# Shaping a nanobody for the glycine-rich loop of an acylphosphatase

A glycine-rich loop gives a binder little to grip: with few side chains on offer, much of its surface is polar backbone that must be compensated for any water it loses. This site on an acylphosphatase from Jeotgalibaca surrounds such a loop with a mixture of charged and aromatic residues. The binder, a 119-residue nanobody, has to accommodate all of them.

The target sequence: MKKKMIVVKGRVQGVGFRYVTKQLADELEIKGTVANQDDGSVYIEAQGSDEQMERFITKLKNNPTPFSKVETIDITDSEKLDNFISFKITN

The starting nanobody: EVQLVESGGGLVQPGGSLRLSCAASGFTFGDYEISWVRQAPGKGLEWVSYISAGGSYTNYADSVKGRFTISRDNSKNTLYLQMNSLRAEDTASYYCARDSTRSPGFDVWGQGTLVTVSS

The predicted pose of the binder on its target:
Amino acid sequence: MKKKMIVVKGRVQGVGFRYVTKQLADELEIKGTVANQDDGSVYIEAQGSDEQMERFITKLKNNPTPFSKVETIDITDSEKLDNFISFKITN
Amino acid sequence: EVQLVESGGGLVQPGGSLRLSCAASGFTFGDYEISWVRQAPGKGLEWVSYISAGGSYTNYADSVKGRFTISRDNSKNTLYLQMNSLRAEDTASYYCARDSTRSPGFDVWGQGTLVTVSS
Repeated sequence: MKKKMIVVKGRVQGVGFRYVTKQLADELEIKGTVANQDDGSVYIEAQGSDEQMERFITKLKNNPTPFSKVETIDITDSEKLDNFISFKITN
Repeated sequence: EVQLVESGGGLVQPGGSLRLSCAASGFTFGDYEISWVRQAPGKGLEWVSYISAGGSYTNYADSVKGRFTISRDNSKNTLYLQMNSLRAEDTASYYCARDSTRSPGFDVWGQGTLVTVSS
């Protein structure tokens, strides 16, 4: 199990993206955070099983809200685990 | 009570300009991201533009890029949409809408202002 640091770019702020990200994470038992960034991207830190993480990222890529349009997803793995106990919207 | 009220709509010729306003009350306007959304007669909702709470980031639908400009004046609790080079397909009711982190969409809507682009 690894922490993934995920940057989502595109039409992803102001379109309900953070809300659906939290709903998907809760359904898939992914822990972490999601936040809007000042440059218009959405930043996610996520921990979970490899199988559920793959499903999580796949669902995010497929424009999970009616108004969202995901253009890129950049993923960086980290060997460092955090003490996430839930998935939260932080900004 | 939390309210958003749009104004500035009207009849305009193709190629013309209009400036829409959205007056906010009942909440701390500067803490919220706001969008313009439109609905053409008989059609579904189309997202138009988005502005961050502080105004530092804006984004636009491809159909309006280069023609529309979103802005806000947090000291006046007002959101604006400057619409230039208007086309017939811009005919719609225009709504300002407050983004929500607690539901899949917008939690506060205005009643809309009608823009008709017709020669």

Every structure and binding effect here is a computational prediction, with no experimental measurement behind it. Residues are numbered sequentially along each chain, without an antibody numbering scheme. Each variant is built on the running best and compared with it, beginning with the starting nanobody, for which no reliable binding pose emerges.

## 1. What does N59G do in CDR2?

N59G ranks lower than the starting nanobody and is dropped. Replacing the binder's Asn59 with glycine removes a polar side chain and frees the backbone. Neither version has a dependable pose, so contacts cannot explain the difference.

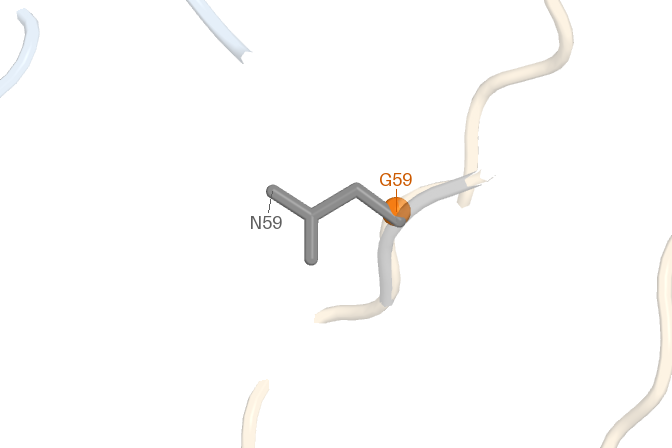
N59G, with the old binder laid onto the new pose; close-ups show old side chains in gray, new ones in orange and target residues in blue, though none is near enough to draw here. In every panel, a dashed line is a polar contact in that particular model; some don't hold up in repeat predictions, and the text doesn't count them.

## 2. How does Y50Q/F106K compare?

Y50Q/F106K scores below the starting nanobody, which remains the running best. The binder gives up two aromatic rings, Tyr50 in CDR2 and Phe106 in CDR3, for flexible polar side chains. Losing that surface may hurt, but the placement is still too uncertain to say.

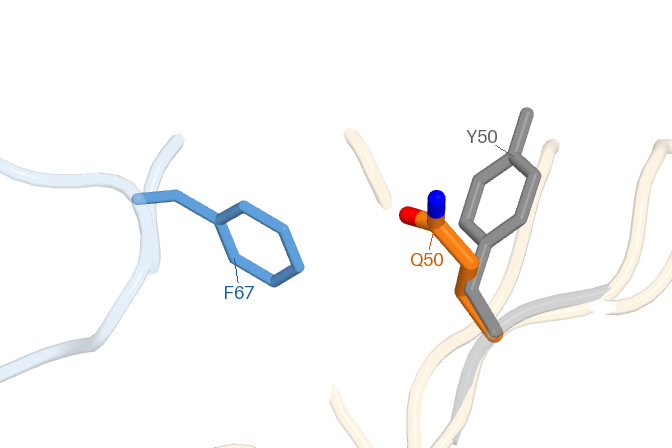
Y50Q and target Phe67, with the old binder laid onto the new pose.

## 3. What happens with S103T/F106W in CDR3?

The predicted effect of S103T/F106W is positive, and the pair becomes the running best. A credible pose now appears. The binder's Trp106 packs against target Phe67 and hydrogen-bonds to the backbone of target Gly14, while its Thr103 only grazes the target's Gly16 and Tyr19.

Tryptophan offers a broad ring and an NH donor, which phenylalanine lacks. That plausibly suits a spot where an aromatic residue neighbours exposed backbone, although the two replacements share the credit.

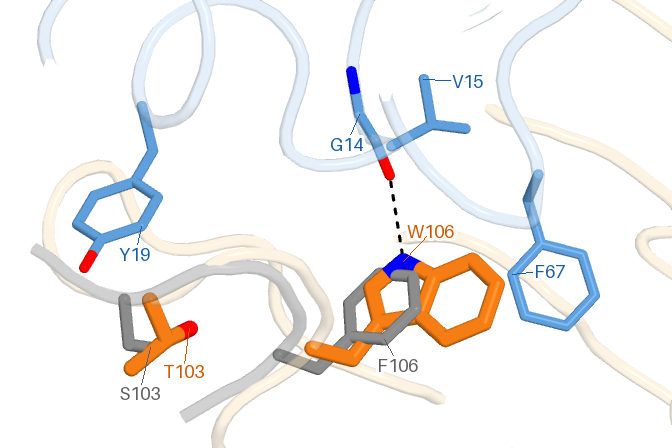
S103T/F106W near target Gly14, Val15, Tyr19 and Phe67.

## 4. What follows from Y57L?

Y57L scores far below the running best and is discarded. The binder's Tyr57, in CDR2, lies against target Asp39 and Gly40; with leucine, the pose becomes unreliable. A flat ring can rest closely on the backbone around a glycine, which branched leucine probably does less well.

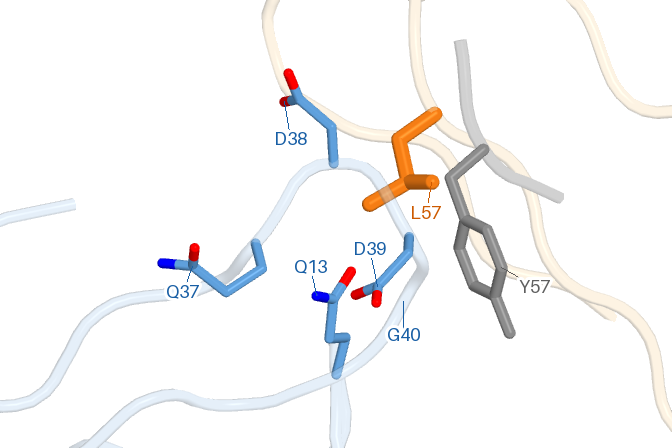
Y57L beside target Gln13 and the stretch from Gln37 to Gly40.

## 5. Where does E33R/Y50W rank?

E33R/Y50W ranks far lower, and neither replacement is kept. In the running best, Glu33 of CDR1 forms a salt bridge with target Arg18 and a hydrogen bond with target Asn36. The binder's Tyr50 hydrogen-bonds to target Gln13 and packs against both Gln13 and Gly14.

The variant has no trustworthy pose. Arginine could repel the target's Arg18, and tryptophan could fit poorly against the loop, but their effects cannot be separated.

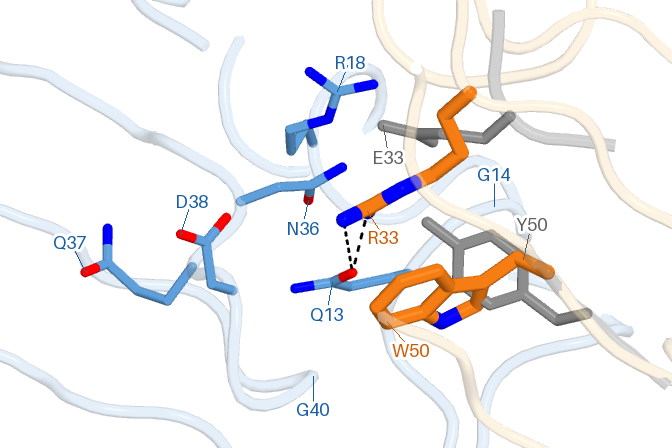
E33R/Y50W among target residues including Gln13, Gly14, Arg18 and Asn36.

## 6. How does Y50L fare?

Y50L has a strongly negative predicted effect, so Tyr50 stays. This replacement alone is enough to unsettle the pose. Leucine is hydrophobic, but it has neither a hydroxyl for target Gln13 nor a flat face for target Gly14, suggesting that this position needs more than nonpolar bulk.

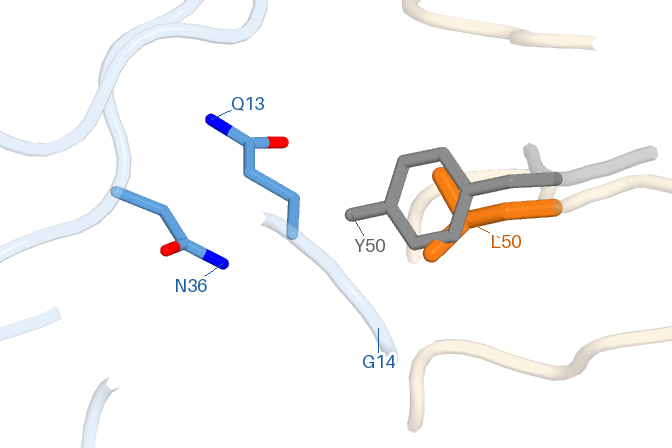
Y50L next to target Gln13, Gly14 and Asn36.

## 7. What does E33G do in CDR1?

E33G scores far above the running best and takes its place. The binder loses Glu33's salt bridge to target Arg18 and its hydrogen bond to target Asn36, and Gly33 makes no persistent contact in return.

Direct contacts therefore do not explain the gain. Glutamate may crowd the interface, or cost more to strip of water than its bonds repay. Crowding would also fit the earlier result with arginine here. A salt bridge in a model does not guarantee that a residue helps.

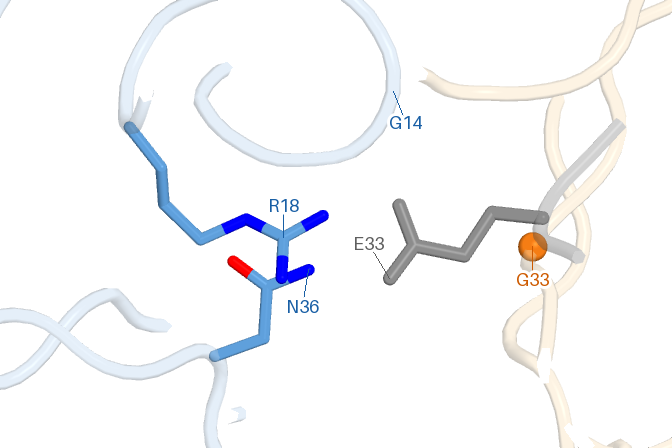
E33G near target Gly14, Arg18 and Asn36.

## 8. What is the effect of Y57T?

Y57T ranks far lower than the new running best and is set aside. The binder's Tyr57 still covers target Asp39 and Gly40, whereas the threonine version has no settled placement. Threonine has a hydroxyl but little reach or surface. Together with the leucine result, this points to the ring as the useful feature.

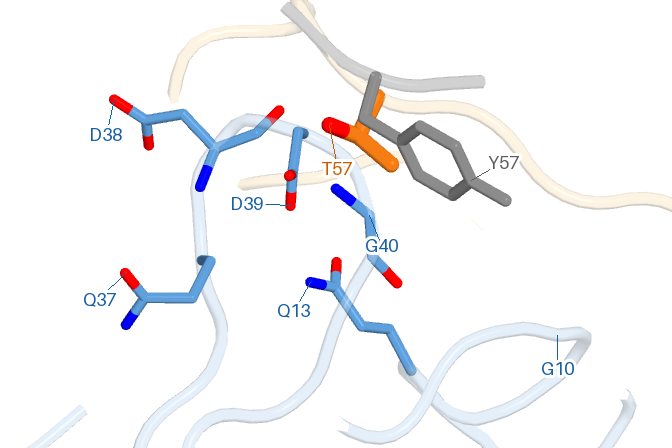
Y57T with target residues including Gln13, Asp38, Asp39 and Gly40.

## 9. How does Y50F/T103K score?

Y50F/T103K scores below the running best and is not carried forward. The binder's Phe50 preserves the packing on target Gln13 and Gly14 but loses the hydrogen bond to Gln13. In CDR3, Lys103 merely brushes target Tyr19, where Thr103 brushed Gly16 too.

Elsewhere, the binder gains hydrogen bonds to the target backbone, from Ser35 to Gly14 and from Asp99 to Gly14 and Gly16, yet still ranks lower. The surviving pose suggests that the ring at position 50 does much of the work. The decline could come from the missing hydroxyl, the lysine or both.

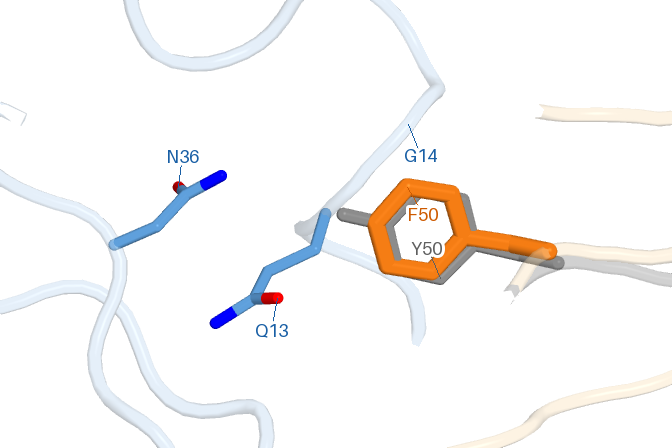
Y50F beside target Gln13, Gly14 and Asn36.

## 10. What comes of D99N/P104K in CDR3?

The predicted effect of D99N/P104K is strongly negative, leaving the running best unchanged. Beforehand, the binder's Asp99 rests on target Gly14 and forms a salt bridge with target Arg18, while its Pro104 packs against target Tyr19. Afterwards, no convincing pose remains.

Asparagine removes the charge that complements the arginine. Lysine replaces a rigid ring, well suited to an aromatic face, with a mobile charged chain. Either could account for the drop.

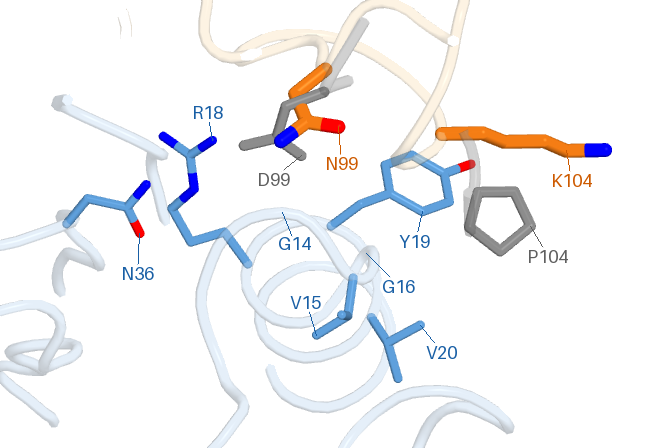
D99N/P104K near target residues including Gly14, Gly16, Arg18 and Tyr19.

## 11. Where does Y57L/P104I land?

Y57L/P104I lands far below the running best and is dropped. It replaces the binder's ring on target Asp39 and Gly40 along with its proline on target Tyr19, and the pose becomes doubtful. Because Y57L has already caused a large fall by itself, this says little about isoleucine at position 104.

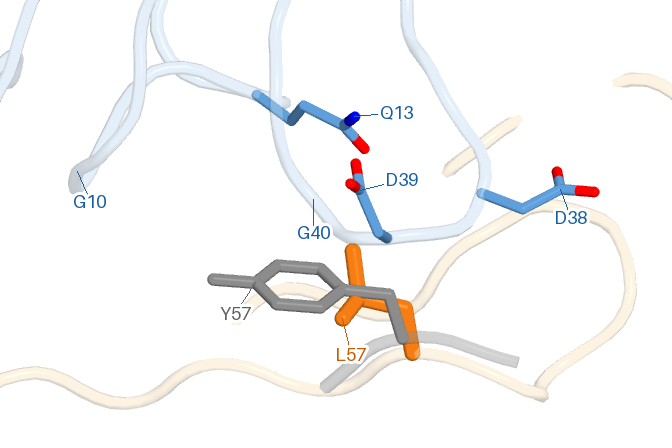
Y57L near target Gly10, Gln13, Asp38, Asp39 and Gly40.

## 12. What does Y57L do with Gly33 in place?

Y57L alone ranks far lower here too, and Tyr57 is retained. Its packing against target Asp39 and Gly40 again gives way to an uncertain pose. The preference for tyrosine thus holds with either glutamate or glycine at binder position 33, and the previous fall needs no contribution from P104I to explain it.

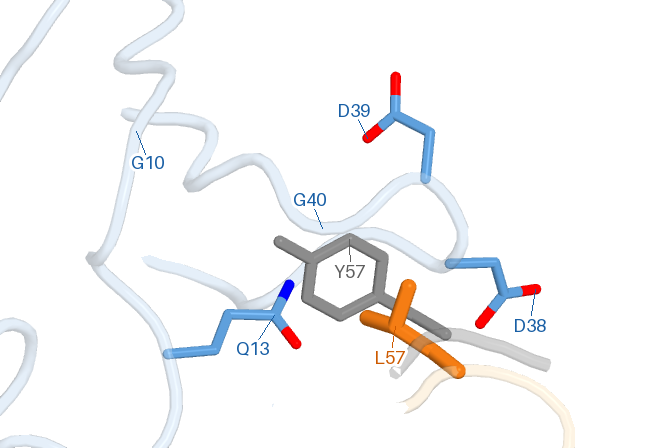
Y57L alongside target Gly10, Gln13 and Asp38 through Gly40.

## 13. How does T101A compare?

T101A scores below the running best, so Thr101 stays in CDR3. Both threonine and alanine pack against target Ile89, leaving no lost contact to blame. Threonine may fill the space beside that hydrophobic side chain more fully, or help to shape the binder's loop.

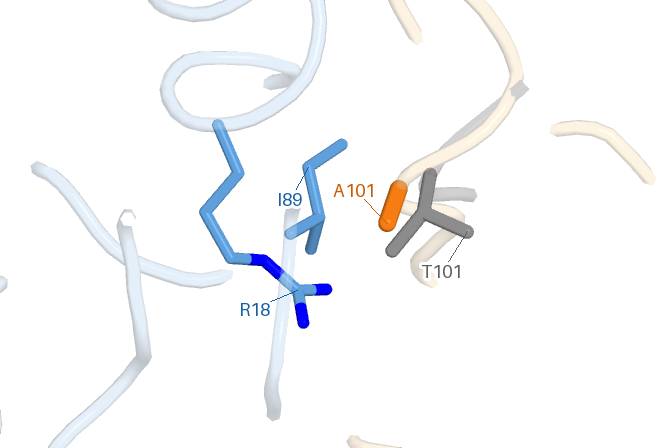
T101A near target Arg18 and Ile89.

## 14. What happens with S35T/D99E?

S35T/D99E ranks higher and becomes the running best. In CDR1, Ser35 only skimmed target Gly14, whereas Thr35 hydrogen-bonds to its backbone. In CDR3, Glu99 keeps Asp99's salt bridge to target Arg18 and its packing on Gly14. It adds packing on Gly16 and hydrogen bonds to the target backbone at Gly14, Gly16 and Phe17. Meanwhile, the binder's framework residue Trp47 loses its contact with target Phe67.

Backbone NH groups at the start of a helix make a natural pocket for an anion, and target Phe17 and Arg18 begin such a helix. Glutamate's extra methylene plausibly carries its carboxylate further into that pocket. Neither replacement is tested alone, so the gain belongs to the pair.

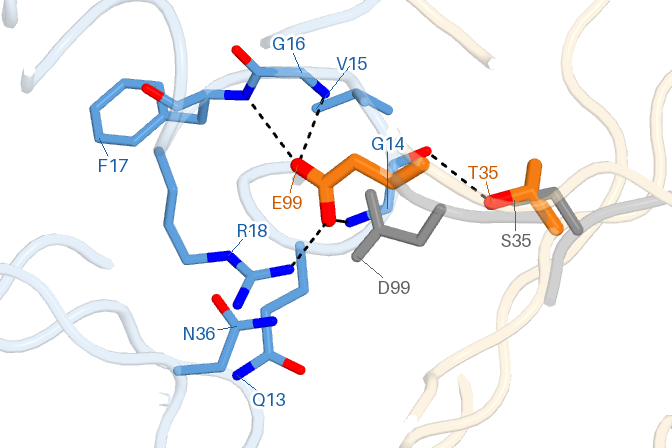
S35T/D99E with target Gln13 through Arg18, and Asn36.

## 15. How does T35D/Y50S fare?

T35D/Y50S has a strongly negative predicted effect and is discarded. It replaces the binder's Thr35, bonded to the backbone of target Gly14, and its Tyr50, which engages Gln13 and Gly14. No reliable pose survives. Serine is probably too short to stand in for tyrosine, and aspartate may put an unwelcome second charge near the binder's Glu99.

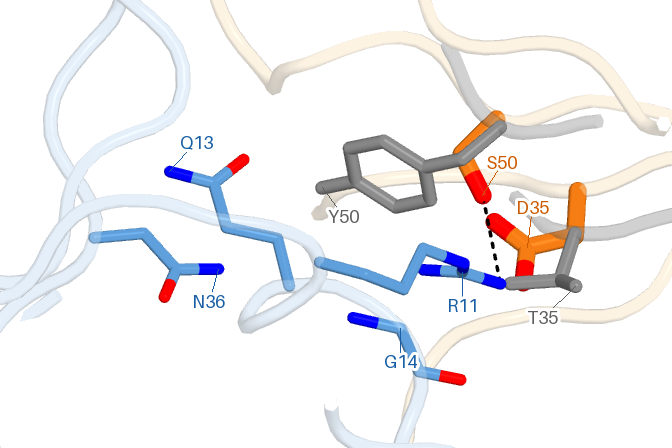
T35D/Y50S near target Arg11, Gln13, Gly14 and Asn36.

## 16. What is the result of Y50K/R102K?

Y50K/R102K scores far below the running best, and neither replacement is adopted. The binder's Arg102, in CDR3, has only a glancing contact with target Tyr19, while its Tyr50 packs on the loop and bonds to target Gln13. With both lysines, the placement is uncertain. Losing the tyrosine is the likelier cause, given the Y50L result, though R102K may contribute.

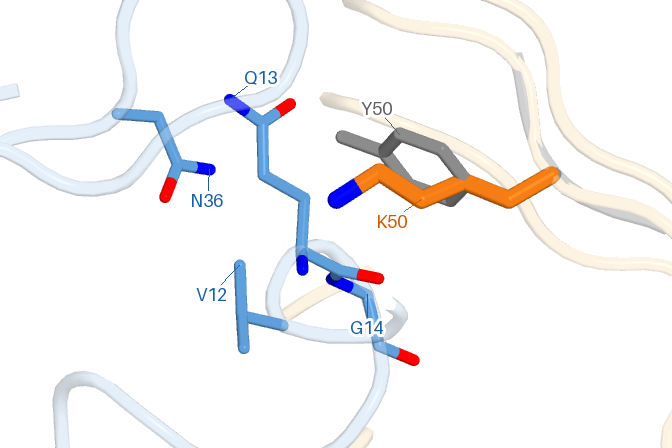
Y50K near target Val12, Gln13, Gly14 and Asn36, with the variant laid onto the earlier design's pose.

## What this target wants from a binder

The overall best is variant 14, carrying E33G/S35T/D99E/S103T/F106W. It ranks far higher than the starting nanobody, and its interface is predicted with confidence.

Its sequence: EVQLVESGGGLVQPGGSLRLSCAASGFTFGDYGITWVRQAPGKGLEWVSYISAGGSYTNYADSVKGRFTISRDNSKNTLYLQMNSLRAEDTASYYCARESTRTPGWDVWGQGTLVTVSS

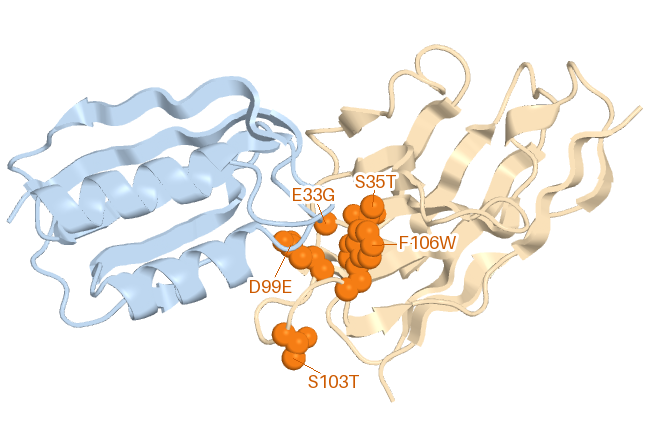
The final complex, with the target in pale blue, the binder in pale orange and side chains that differ from the start as orange spheres.

The predictions favor a binder that surrounds the glycine-rich loop and satisfies its backbone. At the centre, glutamate at binder position 99 bonds to the target's Gly14, Gly16 and Phe17 and pairs with Arg18. A small hydroxyl-bearing side chain at 35 and tryptophan at 106 also bond to Gly14, with the tryptophan packing on target Phe67.

The clearest single-position evidence favors tyrosine at 50, against target Gln13 and Gly14, tyrosine at 57, over target Asp39 and Gly40, and glycine at 33. Threonine is preferred to alanine at 101, beside target Ile89. The binder's Pro104 on target Tyr19, Trp47 on target Arg11 and Ser56 bonded to the backbone of target Asp38 complete the modelled interface, though none is tested alone.

Above all, the predictions argue against replacing either tyrosine with a non-aromatic side chain, or keeping glutamate at 33 for the sake of its salt bridge. On weaker evidence from paired replacements, they also discourage arginine at 33, aspartate at 35 and losing the negative charge at 99.